# Fitting a nanobody to phosphomevalonate kinase

A protein surface that mixes hydrocarbon with charge sets its partner two tasks: to cover the nonpolar side chains, and to leave the polar ones access to water or to hydrogen-bonding partners. The site considered here, on phosphomevalonate kinase from Microvirga, was such a surface, made of helices and a neighboring loop. The sequence used may represent only one domain of the enzyme.

Target sequence: MTTFKIKSFADLEACFDEITEERLQDTARLLSSKGATDEEIRAEIAIQRQQFDRVKAEATGTARRGGESLQ

Starting nanobody (VHH): QVQLQESGGGLVQAGGSLRLSCAASGTISSFLLAGWYRQAPGKEREFVATIFRDGSILYADSVKGRFTISRDNAKNTVYLQMNSLKPEDTAVYYCAVVDPSGRLSIYWGQGTQVTVSS

Here is the predicted structure of the unmutated complex.
């Protein structure tokens, strides 16, 4: 997988983005190998992407936002 | 399900030190990251420090040079050594881990209170 050197907040965000894409690709490959339709794959990908985005937001916290609150 | 237990909080005078501990029910070295966050009354939870699976470390600017995060993989424990404490460090400190297995998940401890008096 990926060896990260995390030196900045941008590196942290990139790390999450890379893991997210790798996991979504793995999910798509697994579901395809089990005969899932394109529609079923897209639906599961959408659910997982939303979860990954939420975890990224929680892990990056207020420091990423420069003091602003976001929903 | 991962469970986290923080300890080491308390009341300390400004300029003092505290060491927080976070014991995990899982294998700490397998998480993507383990970290410390804090929340003062009426404020959003803010990032303090994280240690990544590969050992890389990131600190919030407000604590850099004063706080040190570390981990002991054999004890499944993450530490936060807090030196030169200031009243603005007063908050509930939470430990969190990100588990990359399955659906990427974040788990939170219940928190430990740190109060810094002047």
């Amino acid at each position: 997988m990926t060896t990260f050197k995390i030196k900045s907040f941008a590196d942290l965000e990139a790390c999450f983005d890379e893991i997210t894409e790798e996991r979504l690709q793995d999910t798509a490959r697994l579901l395809s190998s089990k005969g899932a339709t394109d529609e079923e794959i897209r639906a599961e990908i959408a659910i997982q992407r939303q979860q990954f985005d939420r975890v990224k937001a929680e892990a990056t916290g207020t420091a990423r936002r420069g003091g602003e609150s976001l929903q | 399900q991962v469970q986290l237990q923080e300890s080491g909080g308390g009341l300390v005078q400004a300029g003092g030190s505290l060491r927080l501990s976070c014991a995990a029910s899982g294998t700490i070295s397998s998480f993507l990251l383990a970290g410390w966050y804090r929340q003062a009354p009426g404020k959003e939870r803010e990032f303090v420090a994280t240690i990544f699976r590969d050992g890389s470390i990131l600190y919030a600017d407000s604590v850099k040079g004063r706080f040190t995060i570390s981990r002991d993989n054999a004890k499944n424990t993450v530490y936060l050594q807090m030196n030169s404490l200031k009243p603005e460090d007063t908050a509930v400190y939470y430990c969190a881990v990100v588990d990359p297995s399955g659906r990427l998940s974040i788990y939170w401890g219940q928190g430990t209170q740190v109060t810094v008096s002047s």

Every structure described here, and every gain, loss or lack of change, was an estimate from computation rather than a measurement. Residues are numbered sequentially along each chain, not by an antibody scheme. All mutations were in the binder, and each round was made on and compared with the best design so far, called the reference.

## CDR1 and the end of CDR3

Round 1 made L33I in CDR1, where the leucine lay against target F16. With this mutation, predicted binding stayed about flat, and the starting design remained the reference. The isoleucine touched target A59 instead, while binder W108 lost its hydrogen bond to target E58. One nonpolar contact had apparently been traded for another.

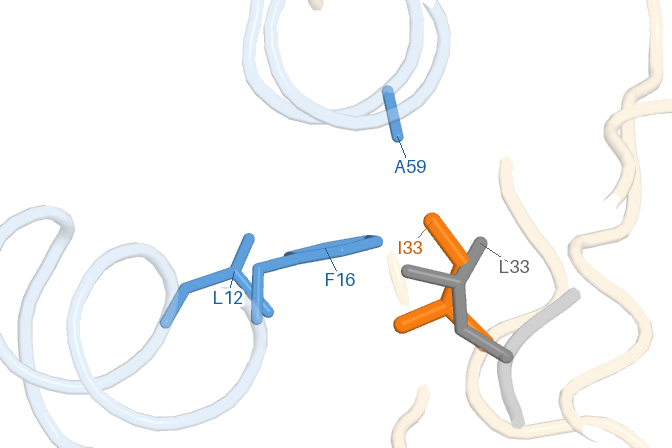
L33I near target L12, F16 and A59, with the old side chain in gray, the new one in orange and target residues in blue. The close-ups each come from a single predicted structure, whose polar contacts are dashed; some don't hold up in repeat predictions, and the text doesn't count them.

Round 2 introduced S105T at a CDR3 serine that only grazed target Q51 and V55. The mutation appeared inconsequential for predicted binding and was not kept. Threonine still brushed V55, and binder P100 picked up a contact with target M1. The added methyl group probably had little to cover.

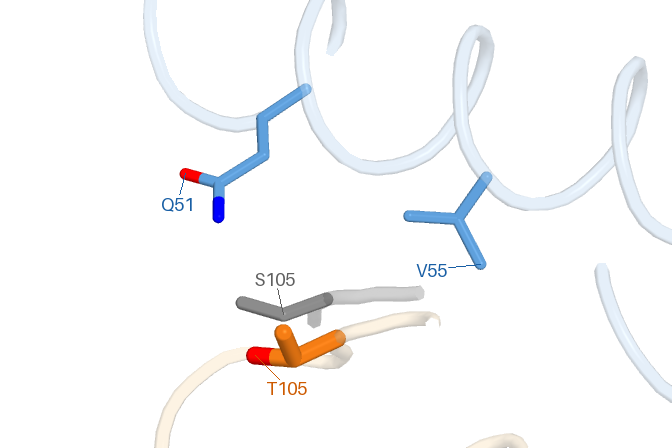
S105T beside target Q51 and V55.

In round 3, I106N replaced a CDR3 isoleucine that rested on target V55, E58 and A59. The computed effect on binding was detrimental, and the reference stood. The variant could not be placed reliably on the target. Asparagine is similar in size to isoleucine, but its amide is costly to take out of water and probably made a poor cover for valine and alanine.

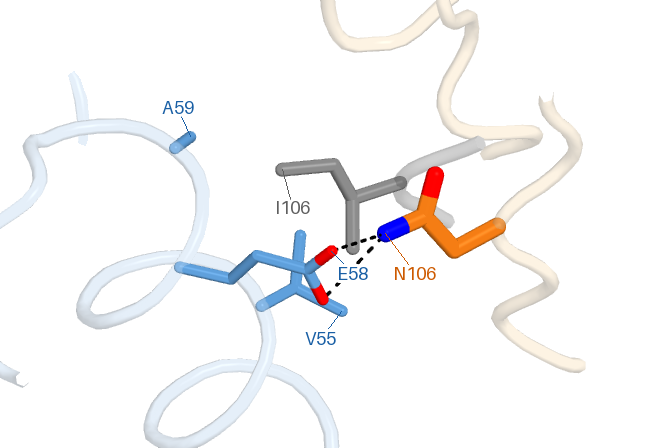
I106N with target V55, E58 and A59.

## Side chains along CDR2 and CDR3

Round 4 tested D54T in CDR2, where the aspartate lay at the fringe of target F4 and K5. As modelled, this was a non-event for binding, and it was set aside. Threonine settled against target T3, suggesting that the lost charge had mattered little in this pose.

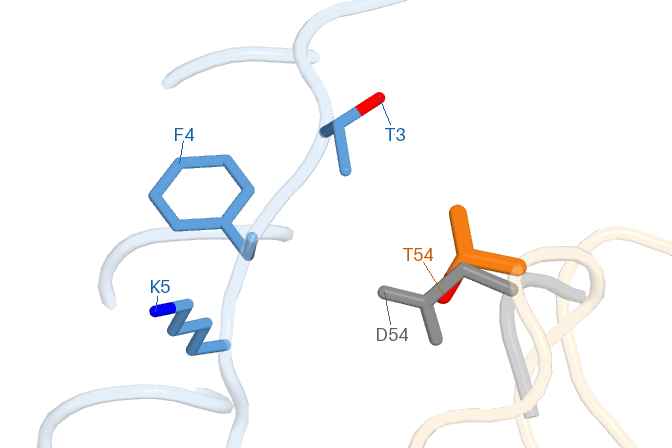
D54T near target T3, F4 and K5.

Round 5 made V98I at a CDR3 valine seated against target F16 and V55. When the mutation was applied, predicted binding went down, so valine stayed. No dependable pose emerged. Isoleucine is branched and nonpolar like valine and only one carbon larger, so the likely difficulty was lack of room.

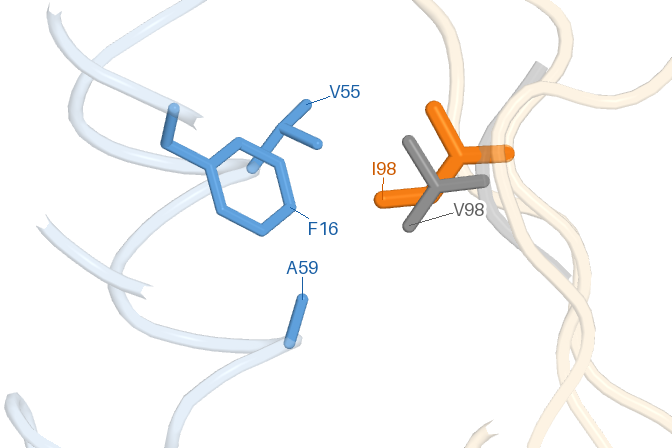
V98I among target F16, V55 and A59.

Round 6 changed a CDR3 serine that had no persistent contact with the target, through S101A. This appeared to make little difference to computed binding and was not adopted. Alanine made no lasting contact either, although binder E44 now touched target T62. The hydroxyl seemed dispensable.

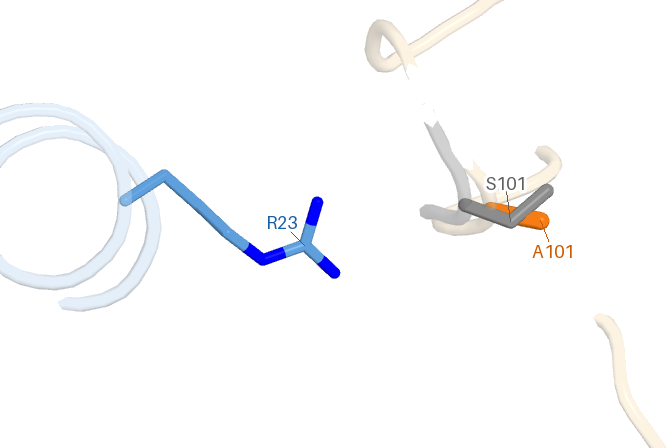
S101A with target R23.

Round 7 returned to the valine against target F16 and V55 with V98Y. The predicted effect on binding was unfavorable, and the reference was unchanged. The binding geometry was again uncertain. Two larger residues, one aliphatic and one aromatic, had now fared worse than valine, which supported the idea of a tight space.

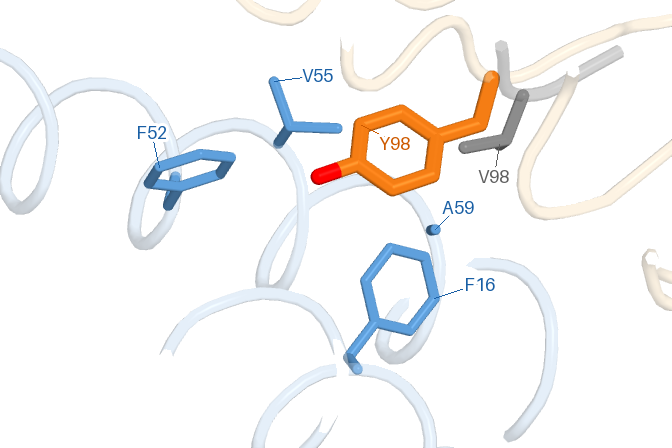
V98Y among target F16, F52, V55 and A59.

In round 8, I57V shortened a CDR2 side chain that only skimmed target I6. On balance it was neither a gain nor a loss for predicted binding, and isoleucine was retained. Valine skimmed I6 in the same way, so the deleted carbon had probably contributed little.

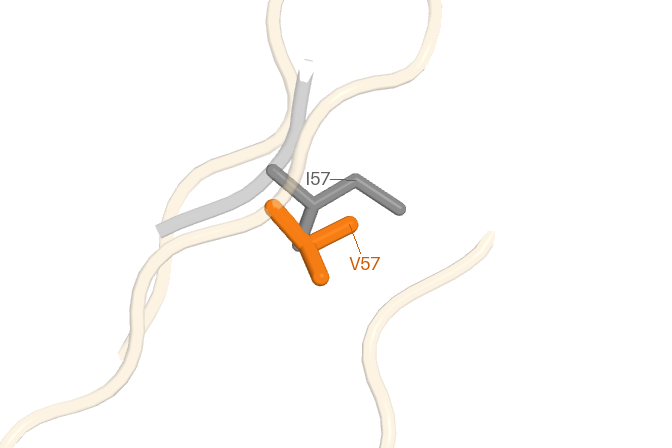
Close-up of I57V, with no target residue near enough to be drawn.

## Around the tip of CDR3

Round 9 combined S56T, G102N and R103F. In CDR2, S56 had touched target I6 and hydrogen-bonded to the backbone of target F4. In CDR3, the backbone of G102 had bonded to target R23, and R103 had formed a salt bridge with target E44. With these mutations applied, predicted binding fell, and none was kept. The complex could not be modelled with confidence. Phenylalanine cannot form a salt bridge, but the loss could not be assigned to any one change.

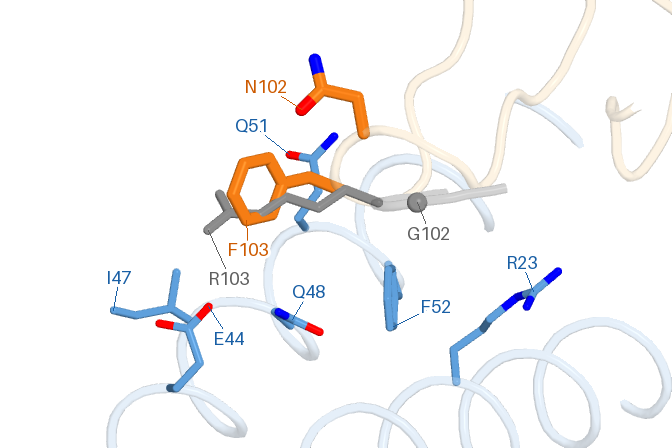
R103F and G102N near target R23, E44, I47, Q48, Q51 and F52.

Round 10 made G102D alone, at the glycine whose backbone bonded to target R23. It appeared immaterial to predicted binding and was not carried forward. Aspartate preserved that bond, which needs no particular side chain, and its charge brought no evident benefit despite the nearby arginine.

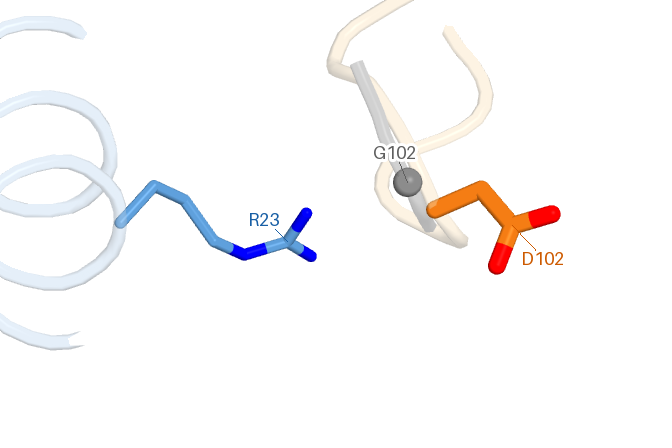
G102D beside target R23.

Round 11 replaced the same glycine, the partner of target R23, through G102V. The computed effect on binding was neutral, leaving the reference in place. Valine lightly touched target Q48 and F52, while both the bond to R23 and the salt bridge from binder R103 to target E44 disappeared. These exposed polar links may have been worth little, since water competes for them.

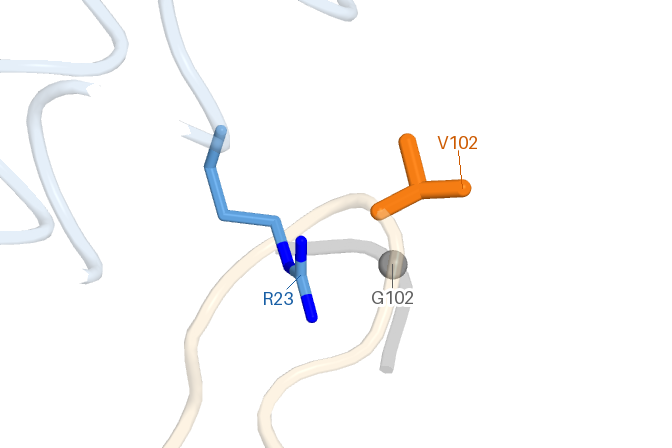
G102V beside target R23.

Round 12 introduced L104F. This CDR3 leucine lay against target F16, F52 and V55, with its backbone hydrogen-bonded to target Q51. By the prediction, the mutation was a large gain for binding, and the variant became the reference. Phenylalanine kept those contacts and also reached target I19. The broader ring probably filled the nonpolar patch more completely, beside the target's own aromatic rings. The gain came even though binder R103 lost its salt bridge to target E44.

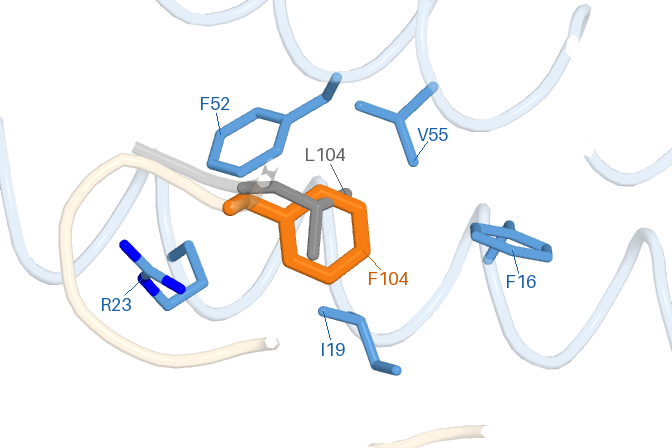
L104F among target F16, I19, R23, F52 and V55.

## The CDR1 and CDR2 side of the interface

Round 13 combined L32P, Y59H and P100A. Binder L32 had covered target F16 and I19, Y59 had made no regular contact, and the backbone of P100 had bonded to target R23. When all were applied, predicted binding dropped sharply, and the reference held. No credible pose was found. Adding one proline and removing another could have reshaped both CDR1 and CDR3, and the leucine's packing was also at stake, but these causes could not be separated.

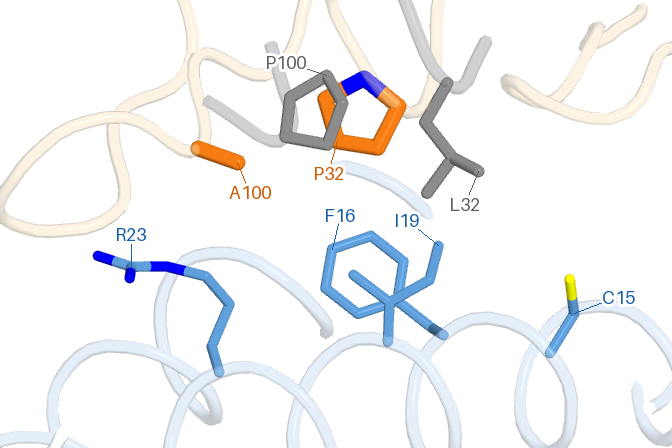
L32P and P100A with target C15, F16, I19 and R23.

Round 14 made S56N at the CDR2 serine, which in this reference rested against target I6. The mutation appeared detrimental to modelled binding and was not kept. Asparagine hydrogen-bonded to the backbone of target F4 but gave up the I6 contact. Elsewhere, binder L32 left target F16, and binder E44 lost a salt bridge to target R65. In this pose, the new bond apparently did not repay the disturbance.

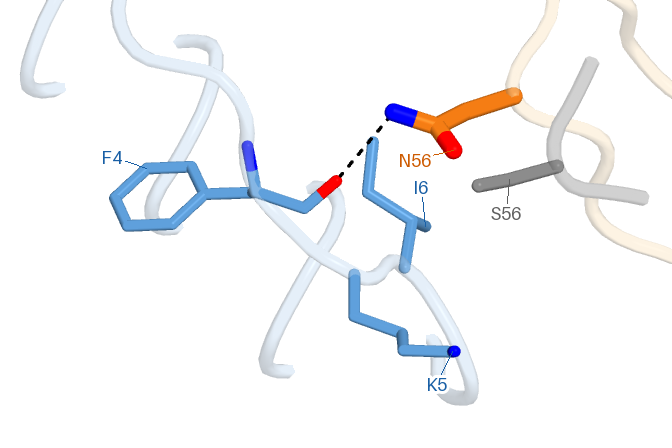
S56N beside target F4, K5 and I6.

Round 15 combined D54N, S56N and L58I in CDR2. Binder D54 had only brushed target T3, F4 and K5, S56 had touched target I6, and L58 had lain on target S8 and L12. The predicted effect on binding was favorable, and this variant became the reference.

The nanobody shifted on the target. Binder N54 now lay on target I19 and hydrogen-bonded to E22, N56 met target K7 and C15 and bonded to E18, and I58 nestled among target K7, F9, L12 and C15. Binder L32 exchanged target F16 for R23 and F52, binder Y37 moved its packing from target A59 to T62, and binder G102 lost its bond to target R23.

Neutral amides can donate hydrogen bonds to glutamates, whereas an aspartate would be repelled, which may explain why the new arrangement suited them. The credit belonged to the combination, however, because S56N alone had lowered predicted binding.

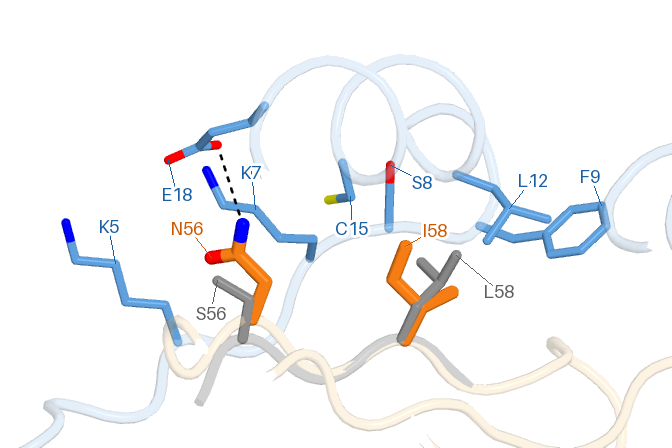
L58I and S56N near target K5, K7, S8, F9, L12, C15 and E18, with the old binder laid onto the new pose.

## The loops facing the target's helices

Round 16 brought together N54A, Y59F and F104V. Binder N54 had contacted target I19 and E22, Y59 now rested on target I6, and F104 lay against target R23, Q51 and F52. Taken together, the mutations were a large loss for computed binding and were discarded. The pose became too uncertain to interpret. An amide, a hydroxyl and an aromatic ring had been removed at once, so their separate costs were unknown.

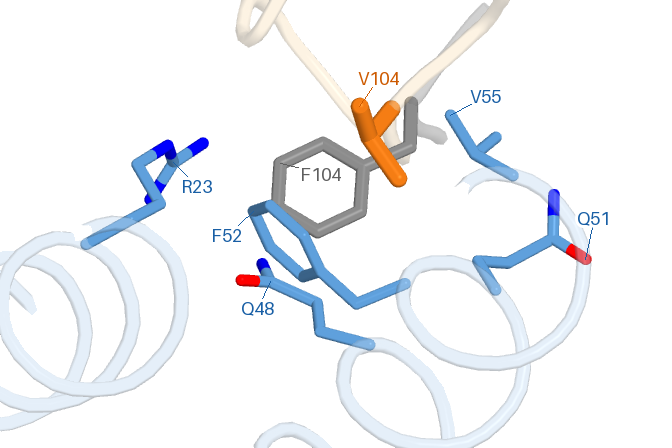
F104V with target R23, Q48, Q51, F52 and V55.

Round 17 applied L33I to the current reference, in which the leucine still touched target F16. With this mutation, predicted binding went up, and the variant became the reference. Isoleucine contacted both F16 and I19 on the target. Binder R53 also drew near the like-charged target R23, and binder P100 ceased to pack against that arginine. The same mutation had been neutral in round 1, so the intervening changes had probably brought I19 within reach of its differently branched side chain.

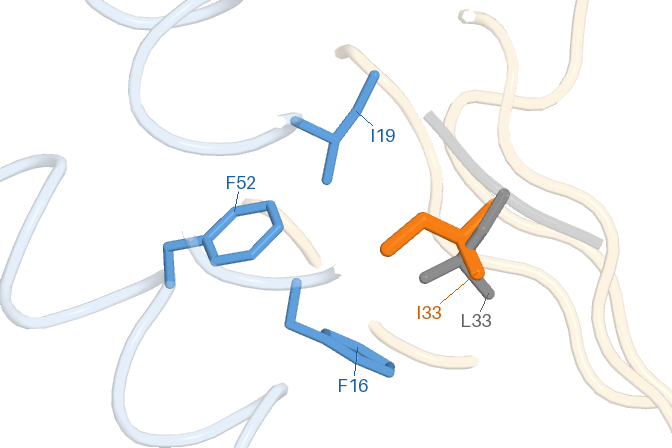
L33I with target F16, I19 and F52.

Round 18 reversed a CDR3 charge with D99R, at an aspartate that had no sustained contact with the target. The mutation appeared beneficial to predicted binding and was adopted into the reference. Arginine made no sustained contact either. Elsewhere, binder Y37 regained its packing on target A59, and binder R45 bonded to the backbone of target E58. Binder R103 approached the like-charged target R54, and binder F104 stopped packing on target Q51. An indirect effect on loop shape or overall charge was possible, but the contacts did not settle the cause.

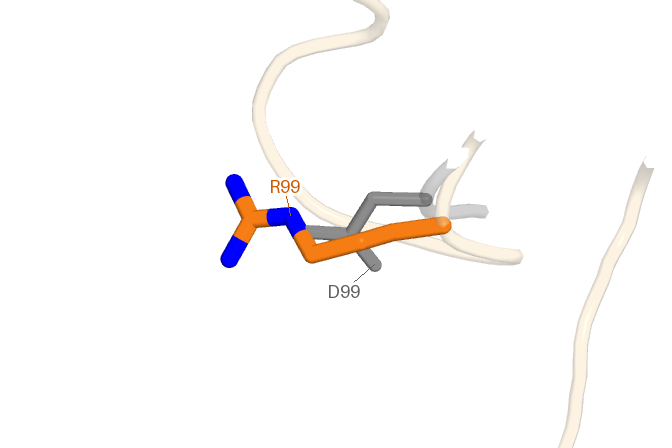
Close-up of D99R, with no target residue within drawing range.

Round 19 made F104Q, where the ring lay against target R23, Q48 and F52 and the backbone bonded to target Q51. The predicted effect on binding was strongly detrimental, so phenylalanine stayed. No trustworthy pose was obtained. A flexible, polar glutamine probably could not replace the broad nonpolar face, consistent with the earlier advantage of phenylalanine over leucine.

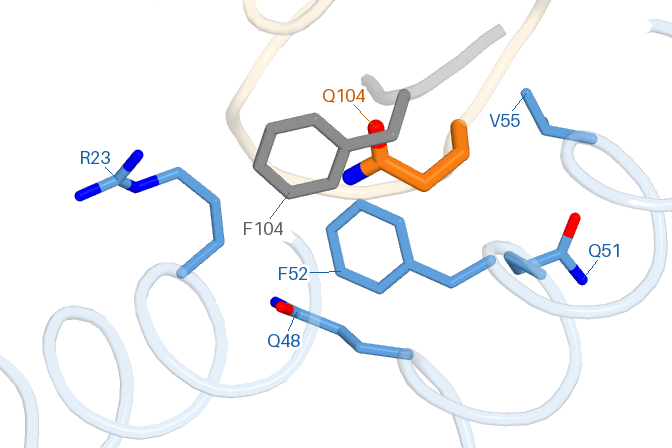
F104Q among target R23, Q48, Q51, F52 and V55.

## What the site asks of a binder

The best design was the reference from round 18, carrying L33I, D54N, S56N, L58I, D99R and L104F. Its interface was modelled with confidence, and it was predicted to bind far better than the starting nanobody.

Final sequence: QVQLQESGGGLVQAGGSLRLSCAASGTISSFLIAGWYRQAPGKEREFVATIFRNGNIIYADSVKGRFTISRDNAKNTVYLQMNSLKPEDTAVYYCAVVRPSGRFSIYWGQGTQVTVSS

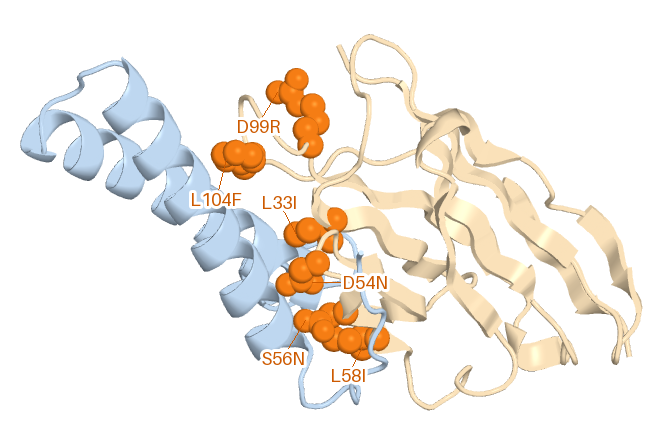
The final complex, with the target in pale blue, the binder in pale orange and the side chains that differ from the start as orange spheres.

The predictions favored well-fitted nonpolar side chains over the target's helices. Binder position 104 did best with an aromatic ring against target F52 and the neighboring R23 and Q48. Position 98 favored a small valine against target V55, and position 106 a hydrophobic side chain over V55 and A59. In the final pose, isoleucine suited position 33, against target F16 and I19, with binder L32 and F52 covering adjacent surface.

In CDR2, the predictions favored N54, N56 and I58 as a set, with the amides facing target E22 and E18 and the isoleucine against target F9, L12 and C15. The backbones of binder G55 and I57 paired with the target loop at K5 and K7, and binder R53 formed a salt bridge with target D26. Framework residues Y37, R45 and W108 held target E58 and A59. Arginine was preferred to aspartate at binder position 99, without a clear structural reason.

The changes to avoid were extra bulk at binder position 98, polar amides at 104 or 106, and S56N without its companions. Single mutations at 57, 101, 102 and 105 made little predicted difference, although they were tested only in the starting pose, and position 33 showed that a preference could change with its surroundings.